User: A glutamate on a helix of a Fusobacterium cation transporter faces this nanobody, beside a hydrophobic patch.

Target: MFNKVKVVHSIPGRIRLLIPSLDKFPEQMKKHEHYITTIIKLKNGIKSVEFSYLTSKILIEYDKMKLKEQDIVDWLNKIWKIIVDNEDVYQGMSVDDVEKNVKRFFEMLKSELEGR

Starting nanobody: QVQLQESGGGLVQAGGSLRLSCAASGRALSRKNRGWYRQAPGKEREFVATITYNGNTYYADSVKGRFTISRDNAKNTVYLQMNSLKPEDTAVYYCAALLGSFFVRSFSGESVAYWGQGTQVTVSS

Folding the sequences together gives this model.
Amino acid sequence: MFNKVKVVHSIPGRIRLLIPSLDKFPEQMKKHEHYITTIIKLKNGIKSVEFSYLTSKILIEYDKMKLKEQDIVDWLNKIWKIIVDNEDVYQGMSVDDVEKNVKRFFEMLKSELEGR
Amino acid sequence: QVQLQESGGGLVQAGGSLRLSCAASGRALSRKNRGWYRQAPGKEREFVATITYNGNTYYADSVKGRFTISRDNAKNTVYLQMNSLKPEDTAVYYCAALLGSFFVRSFSGESVAYWGQGTQVTVSS
Repeated sequence: MFNKVKVVHSIPGRIRLLIPSLDKFPEQMKKHEHYITTIIKLKNGIKSVEFSYLTSKILIEYDKMKLKEQDIVDWLNKIWKIIVDNEDVYQGMSVDDVEKNVKRFFEMLKSELEGR
Repeated sequence: QVQLQESGGGLVQAGGSLRLSCAASGRALSRKNRGWYRQAPGKEREFVATITYNGNTYYADSVKGRFTISRDNAKNTVYLQMNSLKPEDTAVYYCAALLGSFFVRSFSGESVAYWGQGTQVTVSS
């Protein structure tokens, strides 16, 4: 069973989710957050994405007339599963080496989203 | 499909042994660190053992010296040899594939990417 992202708090138009181990995300990689927020916002109706690394959470604001809670959950789990399933691409690489290739990894993620 | 499948659970008398197996299917799991967790009725799921892709092992204090985790990377399979079993080892045992080095490793359930379905181990006195 895939360990899915979890809803922490949700009201129409605003949802907070727990992302497994986000608090362990390397400090030097946090400056590249915009790549993933751009990908998250590809879903029409998502307005804003904020990361809280220390608490392993993200906050999403969305147009409640376009999207429901389950649409956000399904979208984030689709993205998260592709990230987890493709970790072997950078297995054994240092954080410095991953950073040198960050754009290539995000292009791969976009390609996987289109093929799925 | 990405799947983890446990086998080898069952009923055994105290002092006995069991060997659990966990086969992984799918390329996404082949290089991940693997682990075993267990859950007794009414309790939270707890860490038992982990093994890295390179073979480094870590154990919960309650099982050190009695349990041995191993892996066969060619078969994409992980084993838990459980010796000197006690009634308190009774639980559902779950194999796990852990998030990789990009997300800093820990043994908590939050670091687990995939769970198996679980296999029951019952140790009678």

How do they meet?

Advisor: That glutamate, target Glu87, forms a salt bridge with binder Lys32, numbering each chain sequentially. The binder's CDR3 loop covers target Phe25, Trp80 and Val84 and runs along the target's N-terminus. All structures and outcomes here are computed, not measured.

User: What does the binder mutant Thr52→Leu + Gly100→Ser + Val104→Ile do?

Advisor: Thr52 in CDR2 has no stable partner; in CDR3, Gly100's backbone bonds to target Glu87 and Val104 touches target Lys24. Predicted affinity rises, and all three replacements carry forward. Ser100 adds a hydrogen bond to Glu87, Ile104 grazes target Ser21, and Leu52 stays unengaged. The added bond may help, but its effect isn't isolated.

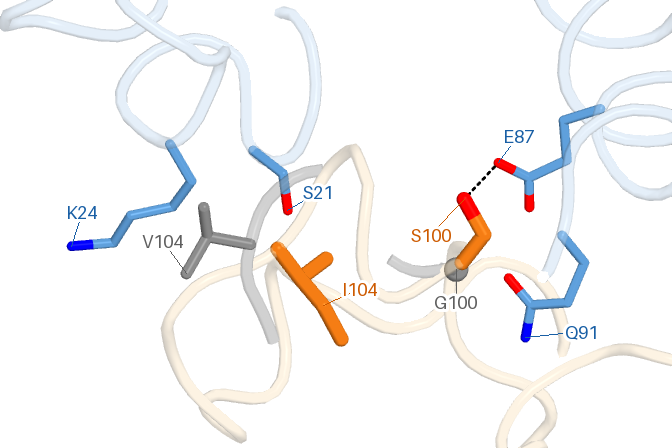
Gly100→Ser and Val104→Ile, old side chains gray and new orange, with target Ser21, Lys24 and Glu87 in blue. Only one of the repeated predictions is pictured each time, with dashes for its possible hydrogen bonds; the description keeps to bonds found in a majority of the models.

User: And Phe102→Tyr?

Advisor: Phe102 lies against target Pro26, Met29, Val95 and Val98. Predicted affinity holds about level, so phenylalanine stays. Tyrosine bonds to target Met93's backbone but leaves Met29, possibly an even trade.

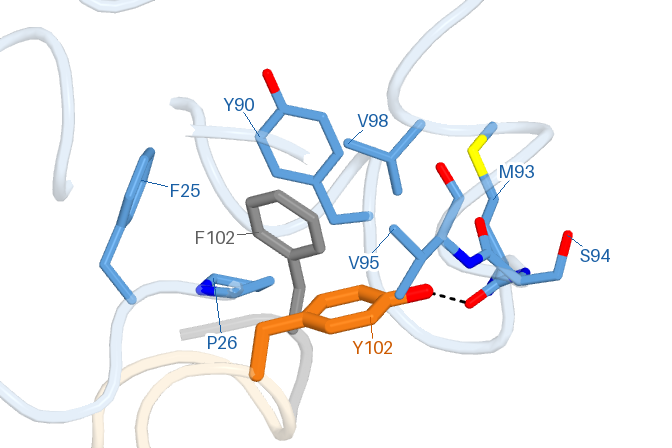
Phe102→Tyr with target Pro26, Met93, Val95 and Val98.

User: What about Arg27→Asn + Phe103→Tyr + Tyr114→Arg?

Advisor: Arg27 in CDR1 pairs with target Asp88, and Phe103 touches target Phe25 and Glu87. Tyr114 rests on target Phe2 and Val84 while hydrogen-bonding to Lys81 and Asp85. Predicted affinity falls sharply. No reliable binding arrangement emerges, and the blame can't be divided.

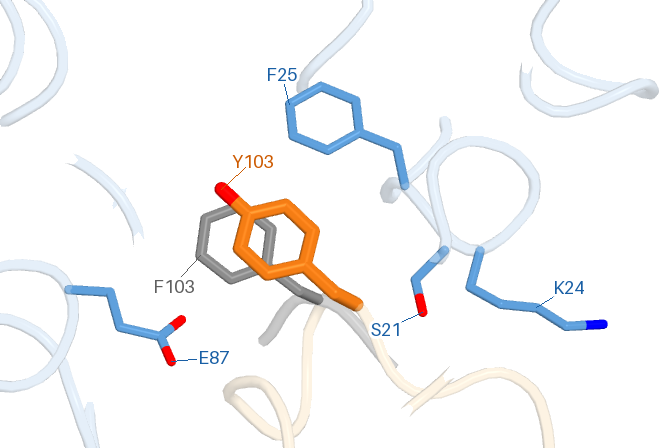
Phe103→Tyr overlaid on the earlier pose, with target Phe25 and Glu87.

User: Ala113→Leu?

Advisor: Ala113 in CDR3 pairs backbone to backbone with target Asn3. Predicted affinity falls steeply. The mutant can't be placed confidently; leucine may be too bulky where the chains run so close.

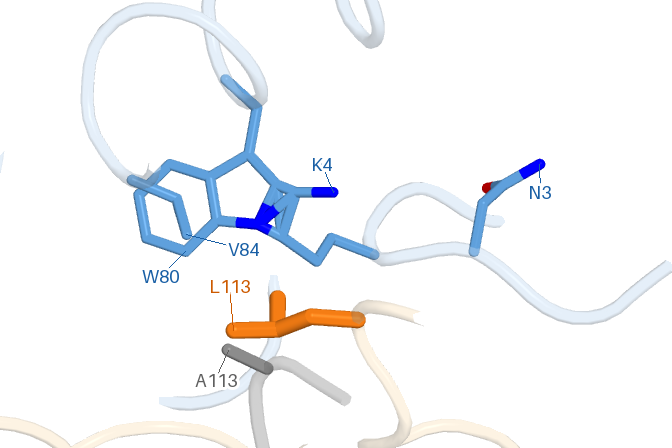
Ala113→Leu with target Asn3, Trp80 and Val84.

User: Next door, Val112→Gln?

Advisor: Val112's backbone also bonds to target Asn3. There is a large fall in predicted affinity, leaving the pose uncertain. Glutamine could make the same backbone bond, so that contact doesn't explain the loss.

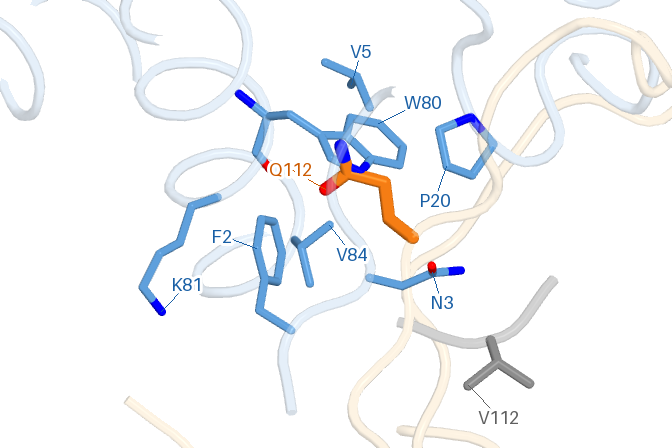
Val112→Gln overlaid on the earlier pose, with target Asn3, Pro20 and Trp80.

User: How does Tyr114→His fare?

Advisor: Tyr114 links target Phe2 and Val84 with the polar Lys81 and Asp85. Predicted affinity falls a long way, and no dependable complex appears. Histidine is probably too short and polar to serve both sets of partners.

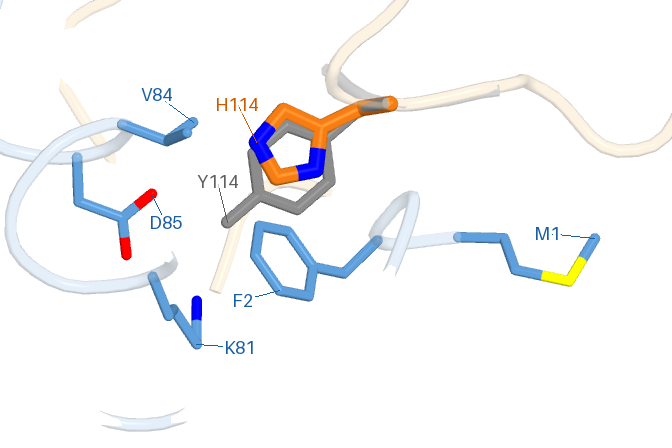
Tyr114→His overlaid on the earlier pose, with target Phe2, Lys81, Val84 and Asp85.

User: And Ala113→Val?

Advisor: Alanine offers only its backbone bond to target Asn3. Predicted affinity rises, making this the best design so far. Valine keeps the bond and reaches target Val84, apparently filling a space too small for leucine. Binder Arg105 meanwhile loses contact with target Lys24.

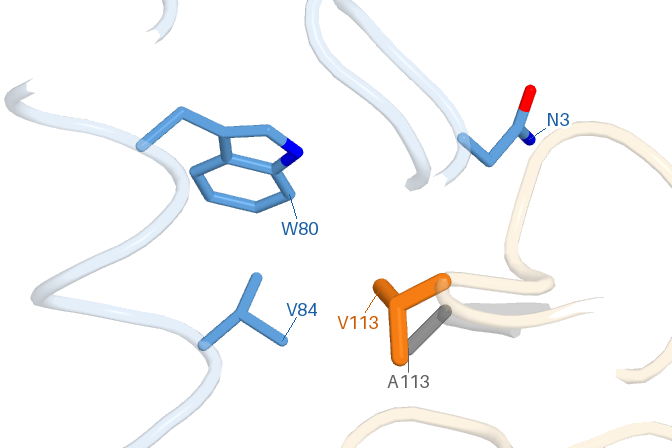
Ala113→Val with target Asn3, Trp80 and Val84.

User: What happens with Leu99→Lys?

Advisor: Leu99 in CDR3 sits against target Trp80 and Glu87. Predicted affinity falls heavily, with no trustworthy pose. Despite the nearby glutamate, burying a charge beside Trp80 is likely costly.

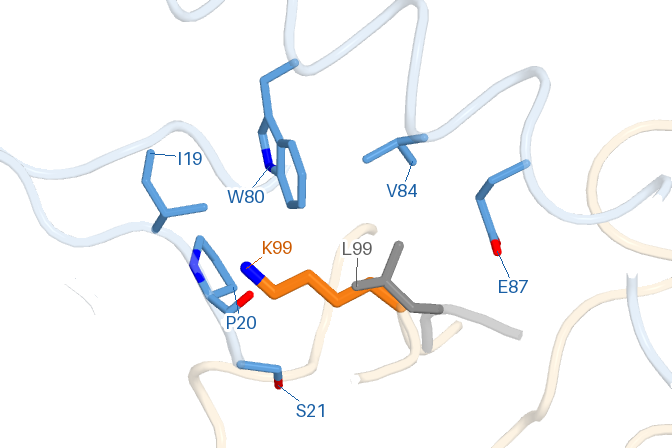
Leu99→Lys overlaid on the earlier pose, with target Trp80, Val84 and Glu87.

User: Arg31→Val?

Advisor: Arg31 in CDR1 leans on target Asp88, and its backbone bonds to target Gln91. Predicted affinity falls sharply, and the placement is unresolved. A long, positive side chain may suit this acidic edge better.

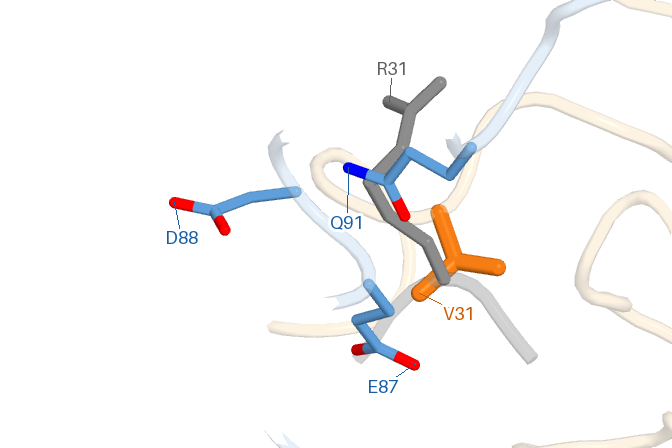
Arg31→Val with target Glu87, Asp88 and Gln91.

User: In CDR2, what about Tyr53→Phe?

Advisor: Tyr53 touches target Gln91. Predicted affinity is essentially unchanged, so tyrosine remains. Phenylalanine only brushes Gln91, suggesting the hydroxyl contributes little.

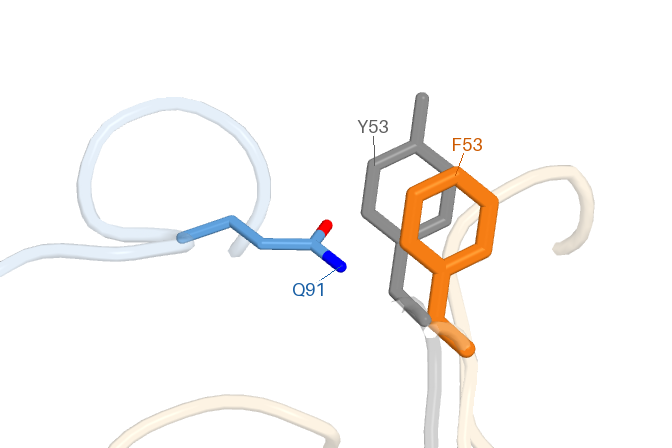
Tyr53→Phe with target Gln91.

User: And Ser100→Leu?

Advisor: Ser100 bonds to target Glu87 through both backbone and hydroxyl, and touches target Gln91. Predicted affinity falls. Leucine keeps the backbone bond and lies against both residues, which apparently can't make up for the hydroxyl's bond.

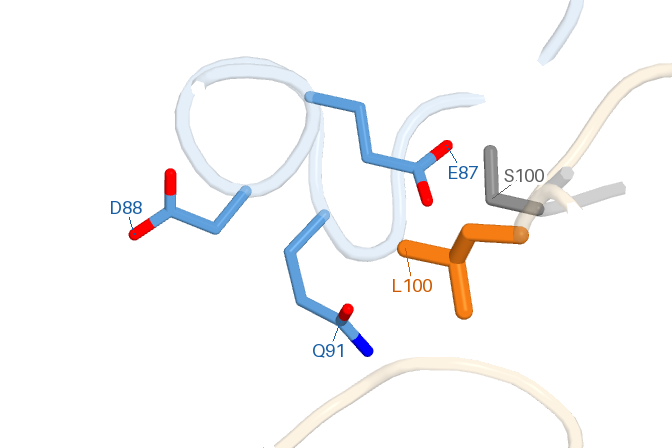
Ser100→Leu with target Glu87, Asp88 and Gln91.

User: What does Leu99→Pro do?

Advisor: Leu99 contacts target Trp80 and Glu87. This mutant's predicted affinity falls greatly. Proline hardly reaches Glu87. Although binder Val113 now meets Trp80, binder Ser100 trades a hydrogen bond to Glu87 for simple contact, and Tyr114 leaves target Val84. Proline's rigid ring probably distorts the loop.

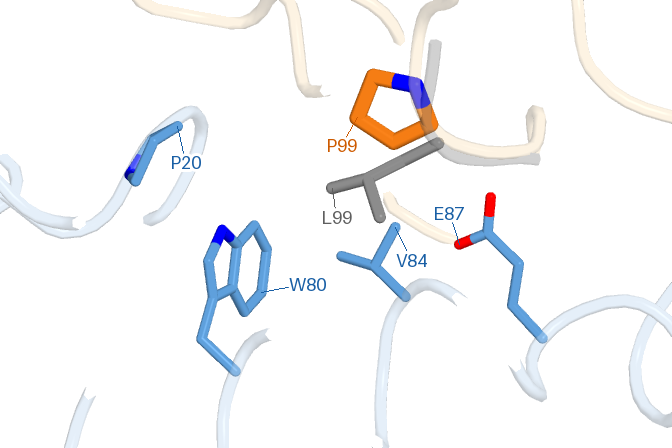
Leu99→Pro with target Trp80, Val84 and Glu87.

User: Arg31→Lys + Ile104→Val + Val113→Ala?

Advisor: Arg31 meets target Asp88 and Gln91, Ile104 target Ser21, and Val113 target Asn3 and Val84. Predicted affinity falls. Their backbone bonds survive, but their packing against Asp88, Ser21 and Val84 goes, as does binder Ser100's side-chain bond to target Glu87. Given the earlier comparison at 113, alanine likely explains part of this.

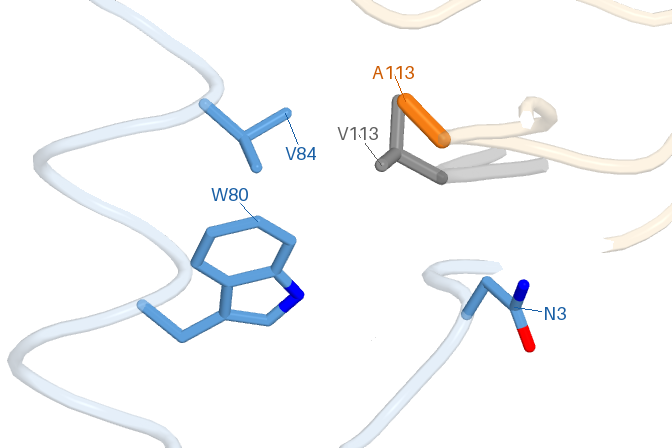
Val113→Ala with target Asn3, Trp80 and Val84.

User: How about Ser100→Tyr?

Advisor: Serine hydrogen-bonds to target Glu87 beside Gln91. Predicted affinity falls steeply, without a credible pose. Tyrosine has a hydroxyl too, but its ring presumably carries it too far out and crowds the site.

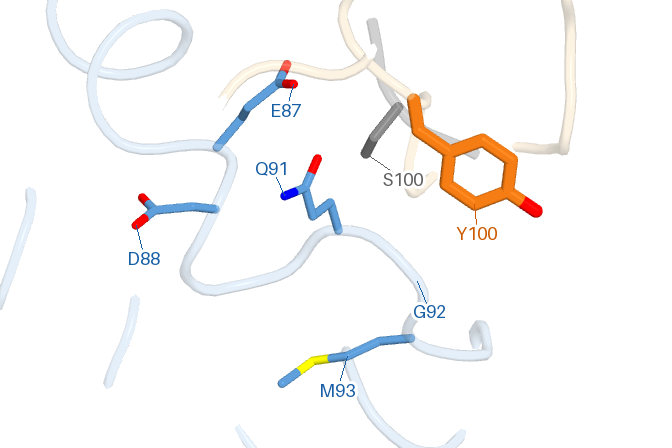
Ser100→Tyr with target Glu87, Gln91 and Met93.

User: And Lys32→Asn + Tyr53→Asn + Phe103→Trp?

Advisor: Lys32 pairs with target Glu87 and bonds to target Val84's backbone. Tyr53 touches target Gln91, and Phe103 now lies against target Phe25, Met29 and Val98. A large fall in predicted affinity follows, and the complex is uncertain. Losing the salt bridge or enlarging the ring could contribute, but neither is tested alone.

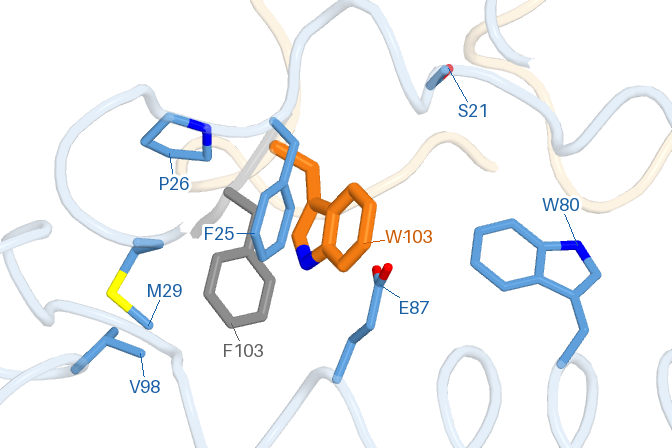
Phe103→Trp with target Phe25, Met29 and Val98.

User: Leu99→Met?

Advisor: Leucine rests on target Trp80 and Glu87. Predicted affinity rises, and the replacement joins the best design so far. Methionine touches target Val84 and Glu87, while binder Ser101 gains contact with target Tyr90. A flexible, uncharged chain may let the loop settle more snugly.

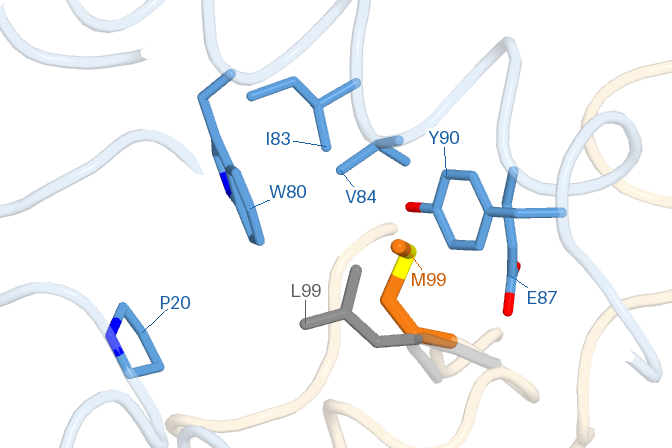
Leu99→Met with target Trp80, Val84, Glu87 and Tyr90.

User: What about Val113→Asp?

Advisor: Val113 bonds to target Asn3 and covers target Val84. Predicted affinity falls sharply, with no convincing pose. Aspartate is similar in size, so its charge against a hydrophobic surface is the likely problem.

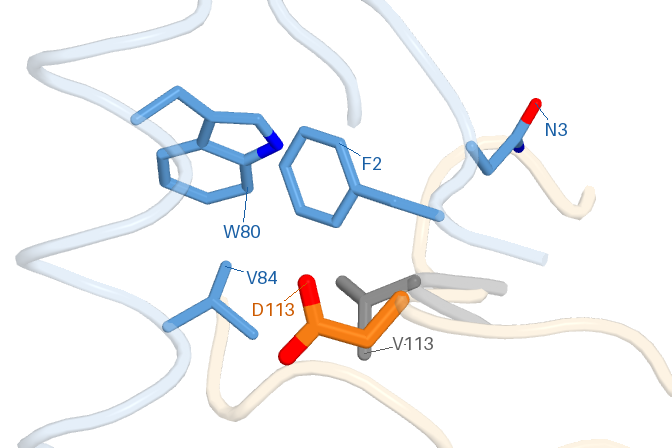
Val113→Asp overlaid on the earlier pose, with target Asn3, Trp80 and Val84.

User: And Gly109→Leu?

Advisor: Gly109 in CDR3 just skims target Asn3. Predicted affinity scarcely moves, and glycine stays. Leucine makes the same glancing contact, so its bulk probably lies outside the interface.

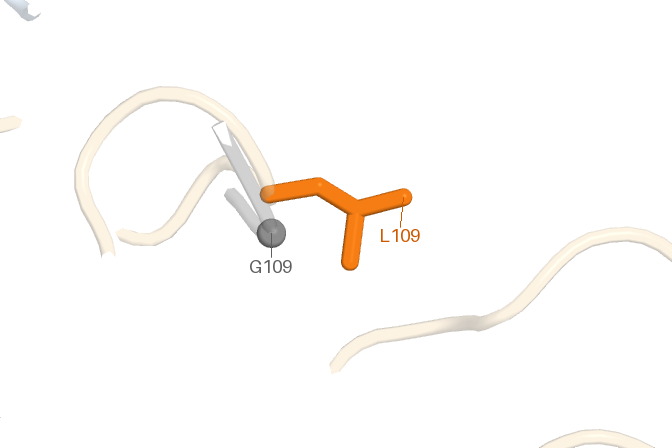
Gly109→Leu, with no target residue near enough to draw.

User: Which design comes out best overall?

Advisor: The one with Thr52→Leu + Leu99→Met + Gly100→Ser + Val104→Ile + Ala113→Val. Its predicted affinity is far above the start's, though confidence in the modelled interface is moderate.

Final nanobody: QVQLQESGGGLVQAGGSLRLSCAASGRALSRKNRGWYRQAPGKEREFVATILYNGNTYYADSVKGRFTISRDNAKNTVYLQMNSLKPEDTAVYYCAALMSSFFIRSFSGESVVYWGQGTQVTVSS

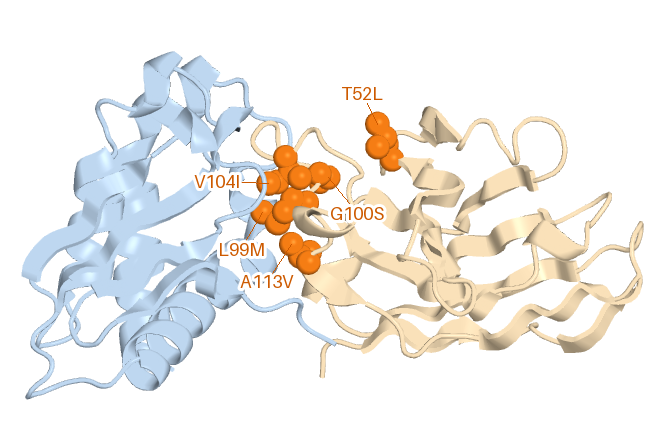
The final complex, target pale blue and binder pale orange, with changed side chains as orange spheres.

User: So what does this target want from a binder?

Advisor: The predictions favor polar partners around target Glu87: binder Lys32 for the salt bridge, and a small hydrogen-bond donor, serine, at 100. Against target Val84 they favor fitted hydrophobic side chains, flexible methionine at 99 and compact valine at 113.

Binder residues 112, 113 and 115 hold the target's N-terminus through backbone bonds, with valine preferred to glutamine at 112, while Tyr114 combines packing with bonds to target Lys81 and Asp85. Aromatic rings at 102 and 103 cover the target patch around Phe25, Pro26 and Val98, and arginines at 27 and 31 suit the edge at target Asp88 and Gln91.

The predictions disfavor lysine or proline at 99, bulk at 100, leucine or aspartate at 113, valine at 31 and histidine at 114.